Side-chain replacements in a minibinder against methylglyoxal synthase

This site on methylglyoxal synthase poses a problem of mixed chemistry. Its mostly helical surface sets leucine and methionine side chains among polar and charged ones, so a binder has to cover nonpolar patches while accommodating groups that would otherwise bond to water.

Target sequence: MTIAILAHDSRKELALQFCTAYSAILSRNNVIATGTTGRMLAQTTGLPVHCYLSGKLGGVQQITSRVACDEVDLVLFFRDPLKADAASLTEQNLLRLCDMHSVPIATNIATAEVLLRGLDQGDLDYREGMHPALIEPIPVVQARAV

Starting binder, 80 residues: MSFKDYYKELLAFVIERANKIKKMGASKKTMNELNAKFEELKKLIAVIKENDEAILKRRIKAASKVFIKVFDILNDFREQ

Predicted starting complex, target first:
């Protein structure tokens, strides 16, 4: 699975703490990130992170483009709730494309924890067989009873 | 803002970035490759319309594949 990680400046330390706590899960997946966040993650956790440009230089747009190409399975976006202007057209289009492509997106640590644990438990495995023409994939309905 | 307007603004953004890397010493070969992709993007963006989600997804994907290549060029220059 490919996991995209983005963080506003005020949330980068929180993102590092989260990724350190969940490094075992992240190590089993492909991790992509915006440049500053990605370099900090790689240095702190030792994970192989594919670093794009910084957010100011188009890193968010790089990730958005890969969502549009079905290359991303989970987005973890540690947003600053006080940056109203940071909910710019770029961030709004990331959300719209995640909706169009059925990509789970977390905008806070609590949601990120639930989604990442779900991914590790196989809850997103249906995406490997995802069909553009199928709206209701049958494998997702199969609960893991035991 | 419509997806067409967003992608027009994204094209303007990457053209501005290309001009900056030209001033920083990007080769003529690199600039020629970028300019060819910008012309391709203009054509791909022109047909983006929000009338059918399935058609919209395919057209956005086509433009996004080219934007990915443009960003790869911009990233390689900055990271080298």
């Amino acid at each position: 699975m490919t996991i995209a990680i983005l963080a506003h400046d005020s949330r980068k330390e929180l993102a590092l703490q989260f990724c350190t706590a969940y490094s075992a899960i992240l190590s089993r997946n492909n991790v992509i990130a915006t440049g500053t966040t990605g370099r900090m993650l790689a240095q702190t956790t030792g994970l192989p992170v594919h670093c794009y440009l910084s957010g100011k230089l188009g890193g968010v747009q790089q990730i958005t483009s890969r969502v549009a190409c079905d290359e991303v399975d989970l987005v973890l976006f540690f947003r600053d709730p006080l940056k109203a202007d940071a909910a710019s057209l770029t961030e709004q289009n990331l959300l719209r494309l995640c909706d169009m492509h059925s990509v789970p997106i977390a905008t806070n640590i609590a949601t990120a924890e639930v989604l990442l644990r779900g991914l590790d438990q196989g809850d997103l495995d249906y995406r490997e067989g995802m069909h553009p023409a199928l709206i209701e994939p049958i494998p997702v309905v199969q609960a893991r009873a035991v | 803002m419509s997806f067409k307007d967003y992608y027009k603004e994204l094209l303007a953004f990457v053209i501005e970035r290309a001009n900056k890397i030209k001033k920083m010493g990007a080769s003529k070969k690199t600039m020629n490759e970028l300019n060819a992709k910008f012309e391709e993007l203009k054509k791909l963006i022109a047909v983006i319309k929000e009338n059918d989600e399935a058609i919209l997804k395919r057209r956005i994907k086509a433009a996004s594949k080219v934007f990915i290549k443009v960003f790869d060029i911009l990233n390689d220059f900055r990271e080298q």

The binder meets the site mainly through helices 1 and 3. At one end, its F3 and I60 lie against the patch around target L97 and M100. At the other, its F13 and F71 cover the region around target G58. Its E50, K61 and D72 form salt bridges with target R96, D70 and R66, respectively.

Every structure and binding effect described here is computed, not measured. Each variant is built on the template, the best design so far, and compared with it. Target residues are labelled as such, and all others belong to the binder.

Variant 1. With F13->L/E53->F/I60->W in place, predicted binding falls sharply. L13 loses the ring's contact with target L57 and G58. W60 hydrogen-bonds to target H101 and joins F53 against target M100, but L56 and K57 no longer pack there. The added bulk may displace useful packing.

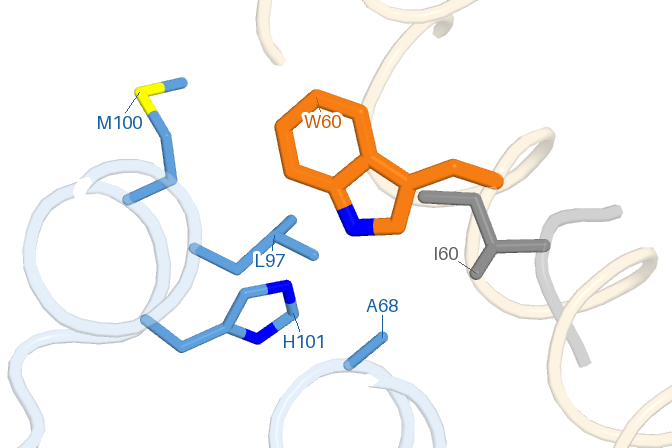
I60->W beside target L97, M100 and H101, with the old side chain gray, the new one orange and target residues blue. Here and below, any dashes link polar atoms that lie close in one sampled model; the text follows the consensus of the predictions, so the two can differ.

Variant 2. M1->A/E53->R/L56->P leaves the binder's predicted hold about as it was. A1 keeps the backbone hydrogen bond to target R96, and D52 takes over the salt bridge from E50. P56 gives up target M100 as I60 shifts onto it, so neighbours appear to compensate.

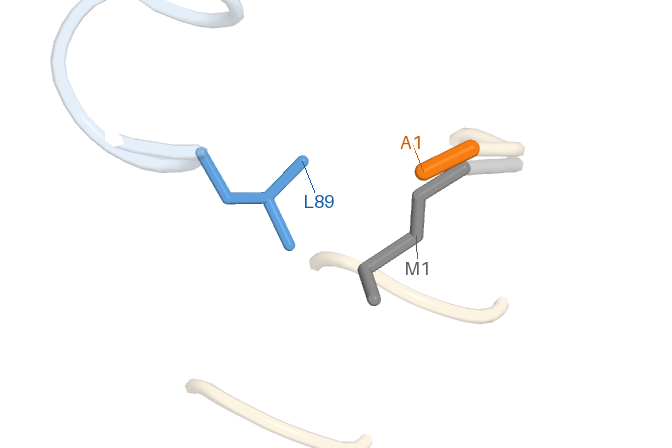
M1->A beside target L89.

Variant 3. Y6->H/F13->L/E50->Y is modelled as a weaker binder. In helix 1, H6 hydrogen-bonds to target N93 but leaves target T90, and L13 only grazes the surface. Uncharged Y50 cannot keep the salt bridge to target R96. Any of these losses could contribute.

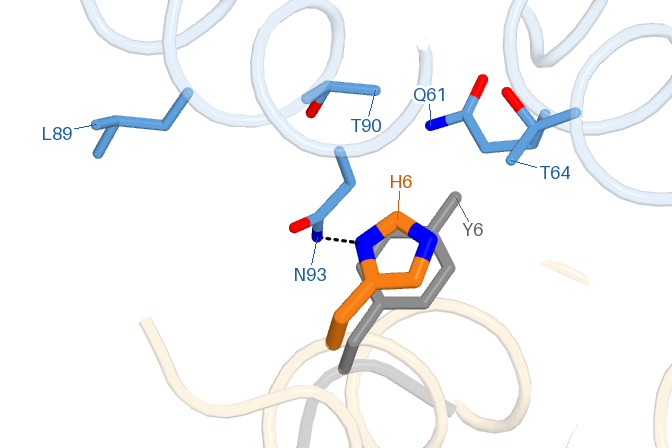
Y6->H near target T90 and N93.

Variant 4. If the binder acquires K57->H/S64->E/D72->A, the complex is expected to be less stable. E64 gains a hydrogen bond to target S65, but H57 loses the one to the backbone of target M100. The salt bridges to target R66 and R96 also disappear, and these losses plausibly outweigh the gain.

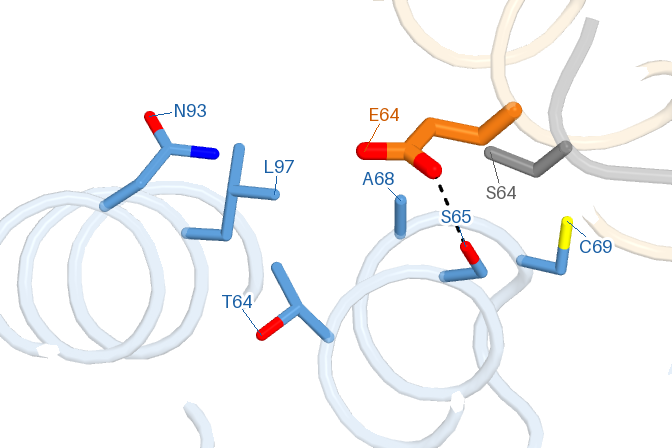
S64->E near target S65 and A68.

Variant 5. With F3->Y/R17->V/F67->K, predicted binding drops steeply. The binder cannot be placed reliably, so there are no new contacts to explain the result. In the template, F3 nestles against target N93, R96, L97 and M100, while R17 and F67 are peripheral.

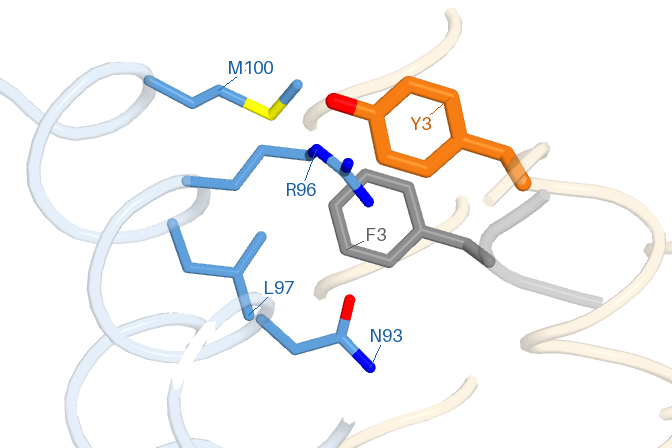
F3->Y with target N93, R96, L97 and M100.

Variant 6. F3->N/I60->T/F67->N loosens the computed hold on the target. N3 and N67 hydrogen-bond to target R96 and S65, respectively, but the packing of F3 is gone and T60 only brushes target L97. The E50 and D72 salt bridges are also lost. Small polar groups seem a poor exchange for this nonpolar cover.

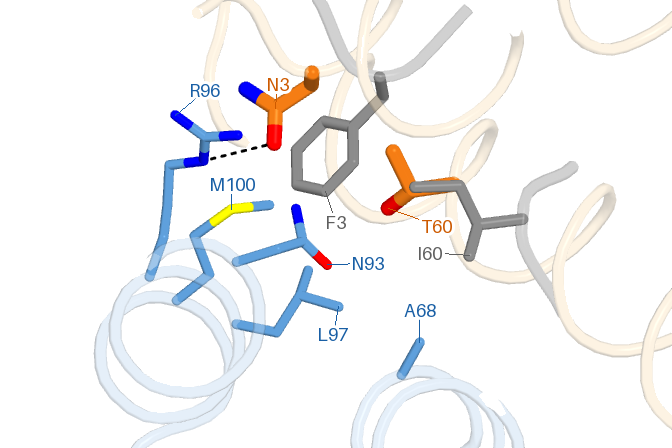
F3->N and I60->T around target R96, L97 and M100.

Variant 7. M1->S/E50->D is predicted to be an improved binder and becomes the template. Both loop residues keep their bonds to target R96, S1 through its backbone and D50 through a shorter acidic side chain. Position 1 no longer reaches target L89, and other contacts lapse, so the interface offers no clear reason for the gain.

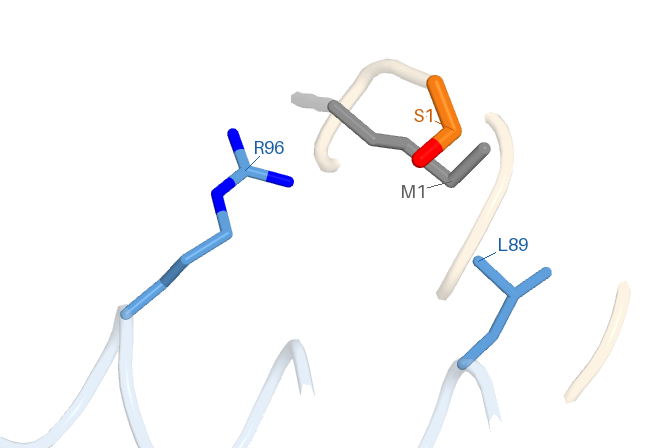
M1->S beside target L89 and R96.

Variant 8. Given E9->L/I68->V/Q80->M, the complex is expected to be more stable, and all three replacements are carried forward. The smaller V68 stays on target S65 and R66, leaving target C69 to K65. N75 now meets target Y52 and hydrogen-bonds to the backbone of target C51. L9 and M80 make little or no contact, so helix 3 may simply sit better.

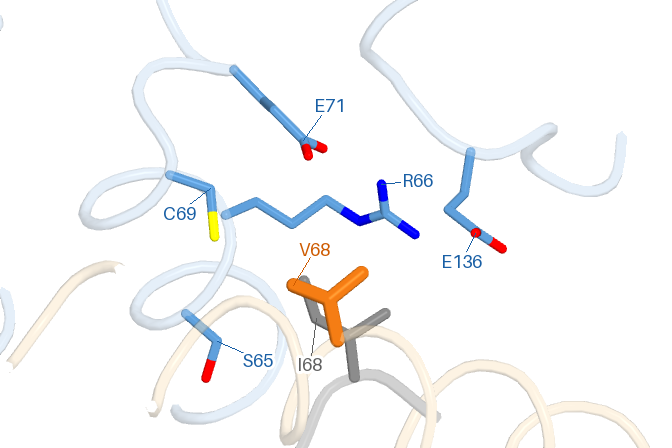
I68->V near target S65, R66 and C69.

Variant 9. With F13->Y/R17->Y in place, computed binding falls. Both side chains stop packing against target L57: Y13 hydrogen-bonds to its backbone instead, and Y17 moves to target L53. F71 also leaves target G58. Poorer cover of this region may be the cost.

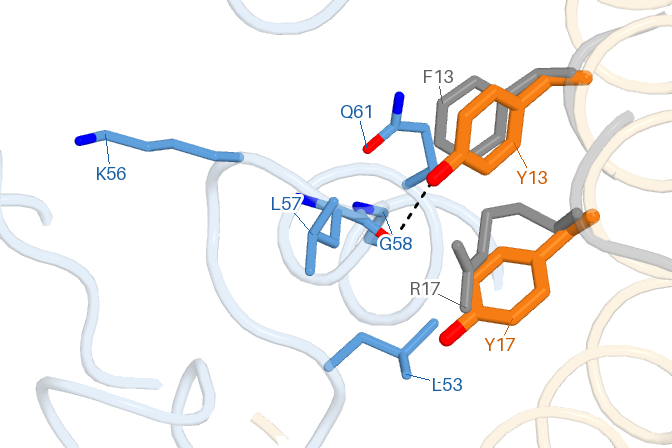
F13->Y and R17->Y near target L53, L57 and G58.

Variant 10. Y6->S/K61->H/L74->W leaves the predicted hold far looser. S6 trades ring packing on target N93 for a hydrogen bond. H61, probably uncharged, exchanges the salt bridge with target D70 for a bond to the backbone of target A68. W74 reaches target L53, but neighbouring N75 loses target C51 and Y52, so the damage may be spread along the interface.

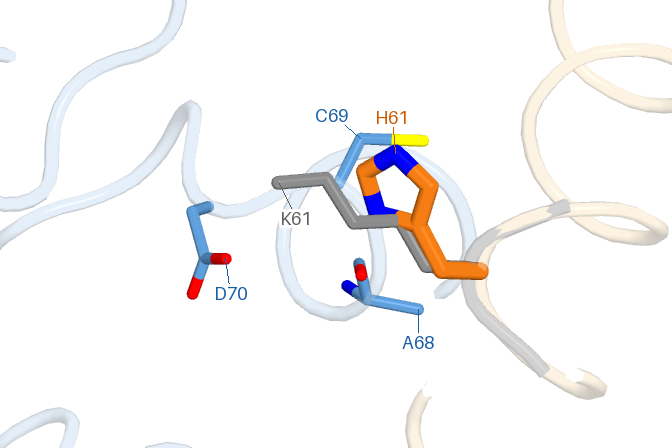
K61->H beside target A68, C69 and D70.

Variant 11. F3->Y/I60->W is modelled as a compromised binder. W60 again hydrogen-bonds to target H101, but Y3 withdraws from target L97 and M100, and D50 loses its salt bridge. The hydroxyl may suit this nonpolar patch poorly, or the tryptophan may crowd the ring out.

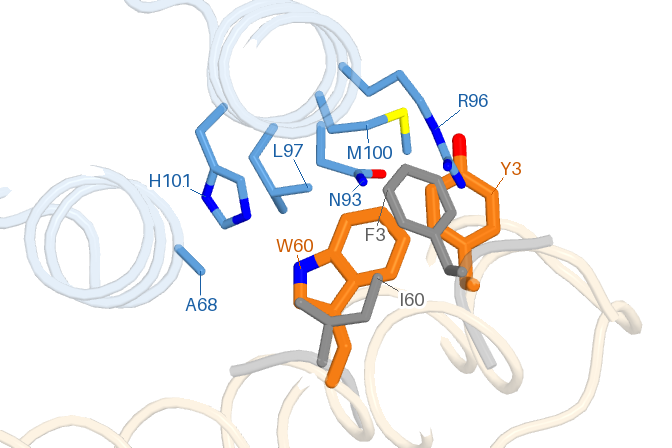
I60->W and F3->Y around target R96, L97, M100 and H101.

Variant 12. If the binder takes on Y7->I/R17->M, the complex is predicted to be about as stable as before. Y7 has only marginal contact to lose, and M17 still grazes target L57. The salt bridge from D50 to target R96 disappears, which suggests that it is not essential.

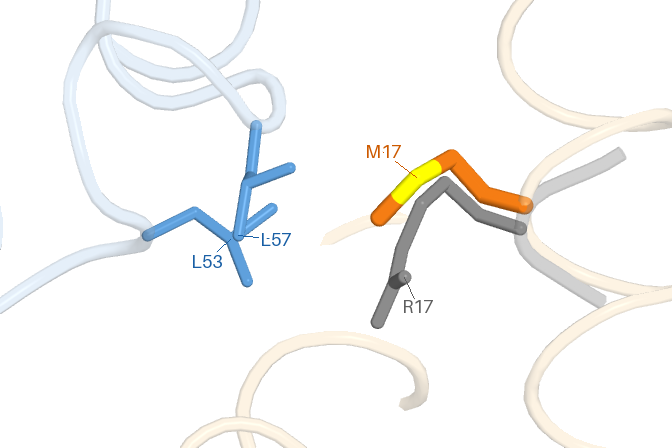
R17->M beside target L53 and L57.

Variant 13. With I60->V/D72->G/N75->S, predicted binding declines. All three replacements shrink helix 3 side chains. V60 retreats from target L97 and M100, G72 loses the salt bridge to target R66, and S75 keeps target Q62 but lets go of the target loop from C51 to L53. Glycine may also weaken the helix.

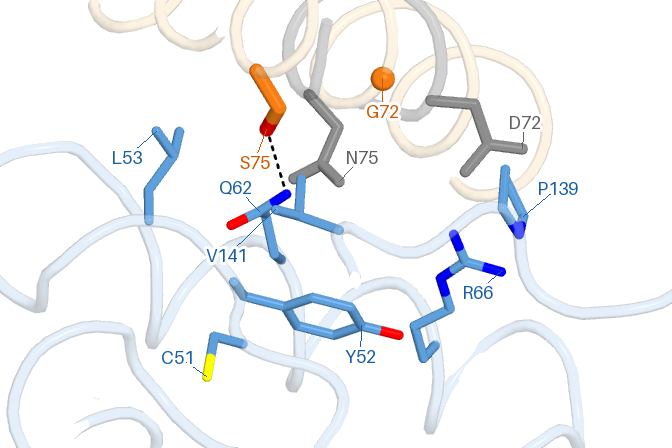
N75->S and D72->G near target C51, Y52, L53, Q62 and R66.

Variant 14. L9->Q/K61->Y/V68->L weakens the modelled hold. Q9 and Y6 gain packing on target L89, but Y61 cannot form the salt bridge to target D70. L68 touches the same residues as valine, yet F71, D72 and N75 lose contacts, including the bridge to target R66. Helix 3 may be shifting to accommodate the larger side chains.

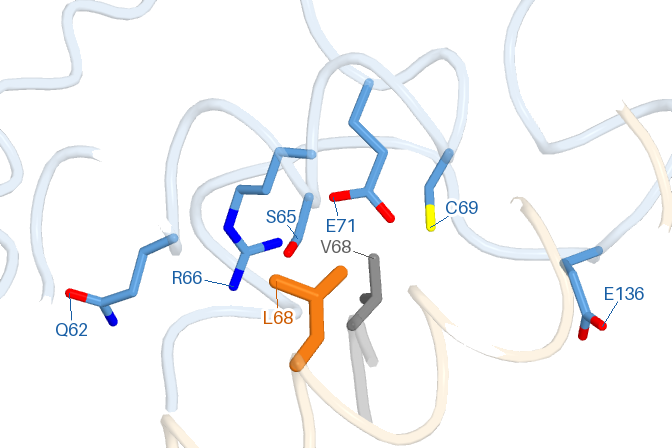
V68->L near target S65 and R66.

Variant 15. R17->M/R78->Q is predicted to bind about as well as the template. M17 rests on target L57 as arginine does, suggesting that this contact needs no charge. Q78 removes a positive charge near target R39 and meets target L53, but the loss of the salt bridge from E79 to target R39 may offset that relief.

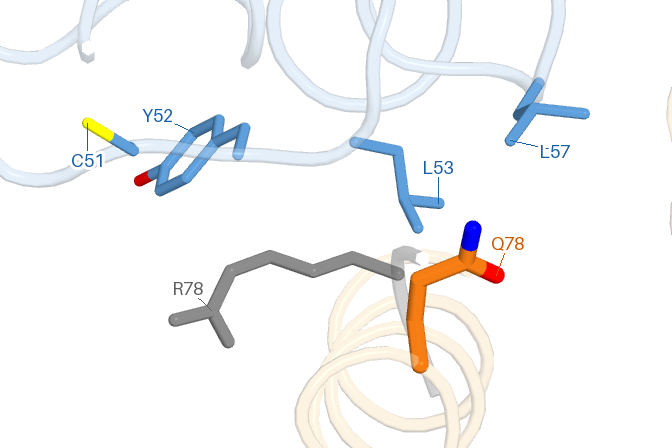
R78->Q near target L53 and L57.

Variant 16. Given F3->I/F13->D/F71->W, the complex is expected to be much less stable. I3 loses target L97 and M100, charged D13 finds no lasting partner, and W71 keeps target Q61 and Q62 but leaves target L53 and G58. Thinner packing at both ends of the site probably explains the size of the drop.

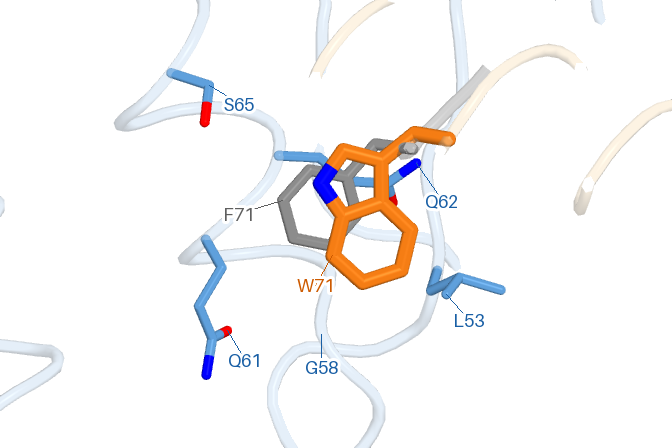
F71->W with target L53, G58, Q61 and Q62.

Variant 17. With L9->E/K20->E/N75->Q in place, predicted binding rises, and this variant becomes the template. The longer Q75 keeps hydrogen bonds to target Q62 and the backbone of target C51, and trades a backbone bond at target L53 for packing. The restored E9 meets target L89, while E20 has no steady contact. R78 moves from the like charge of target R39 onto target L57. A better fit at this end is plausible, though no replacement is tested alone.

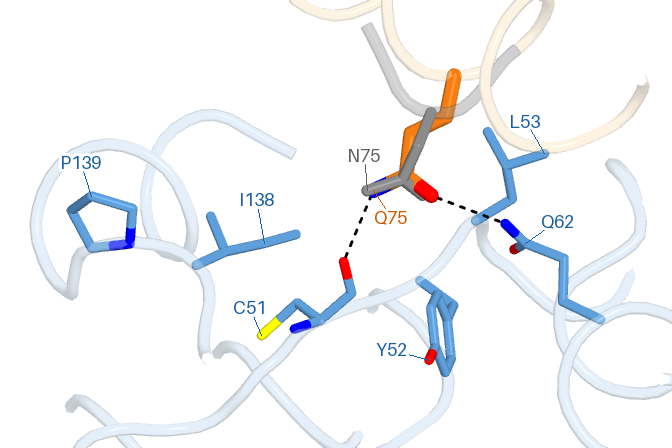
N75->Q beside target C51, Y52, L53 and Q62.

Variant 18. I60->N/V68->I/R78->H leaves the computed hold roughly unchanged, and the template stands. N60 only skims target L97 and M100, and K61 loses its salt bridge. New contacts may compensate: E53 meets target M100, I68 takes over target C69 from K65, and H78 adds target L53.

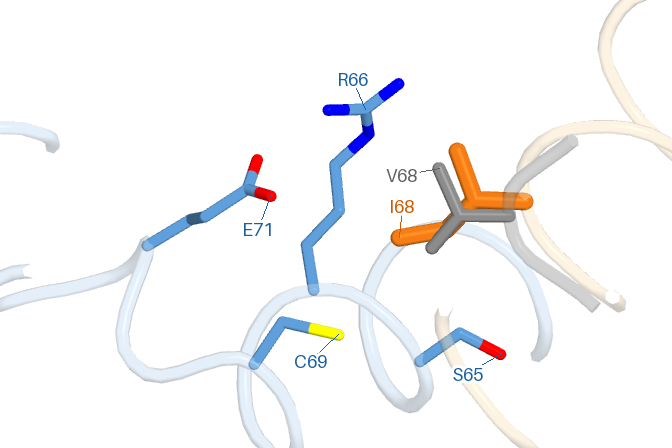
V68->I near target S65, R66 and C69.

The best design overall is variant 17, which is predicted to bind far better than the start. It carries M1->S/K20->E/E50->D/I68->V/N75->Q/Q80->M, and its interface is modelled with confidence.

Final sequence: SSFKDYYKELLAFVIERANEIKKMGASKKTMNELNAKFEELKKLIAVIKDNDEAILKRRIKAASKVFVKVFDILQDFREM

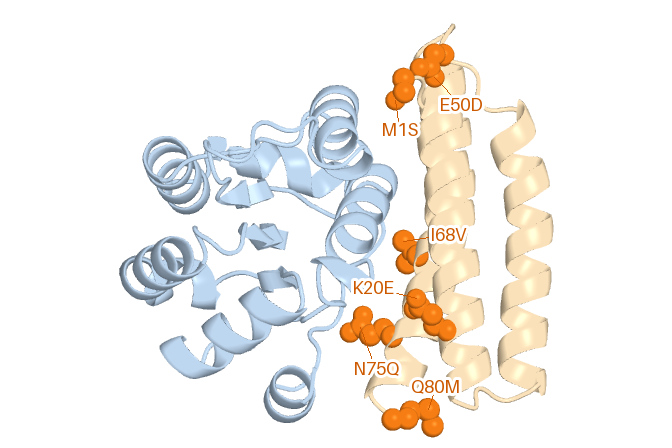
The final complex, with the target pale blue, the binder pale orange and side chains that differ from the start as orange spheres.

Because every variant combines replacements, the preferences of single positions are inferences. The predictions favor an aromatic core: F3 on target L97 and M100, Y6 on target N93, F13 on target L57 and G58, and F71 on target G58, Q61 and Q62. Every variant that alters one of these fares worse, although F71 is replaced only once.

Along helix 3, they favor a compact, branched valine or isoleucine at 68, an acid at 72 facing target R66, and an amide at 75, glutamine in the best design, that spans target Q62 and the backbone of target C51. Lysine is preferred at 61 and isoleucine serves well at 60, though asparagine at 60 and loss of the K61 salt bridge are tolerated in one combination. Positions 1 and 78 are more permissive, and 17 accepts methionine.

The predictions argue against tryptophan at 60, tyrosine at 3 or 13, smaller side chains in the aromatic core, and truncation at 72 or 75. Above all, they disfavor giving up aromatic packing to gain a hydrogen bond.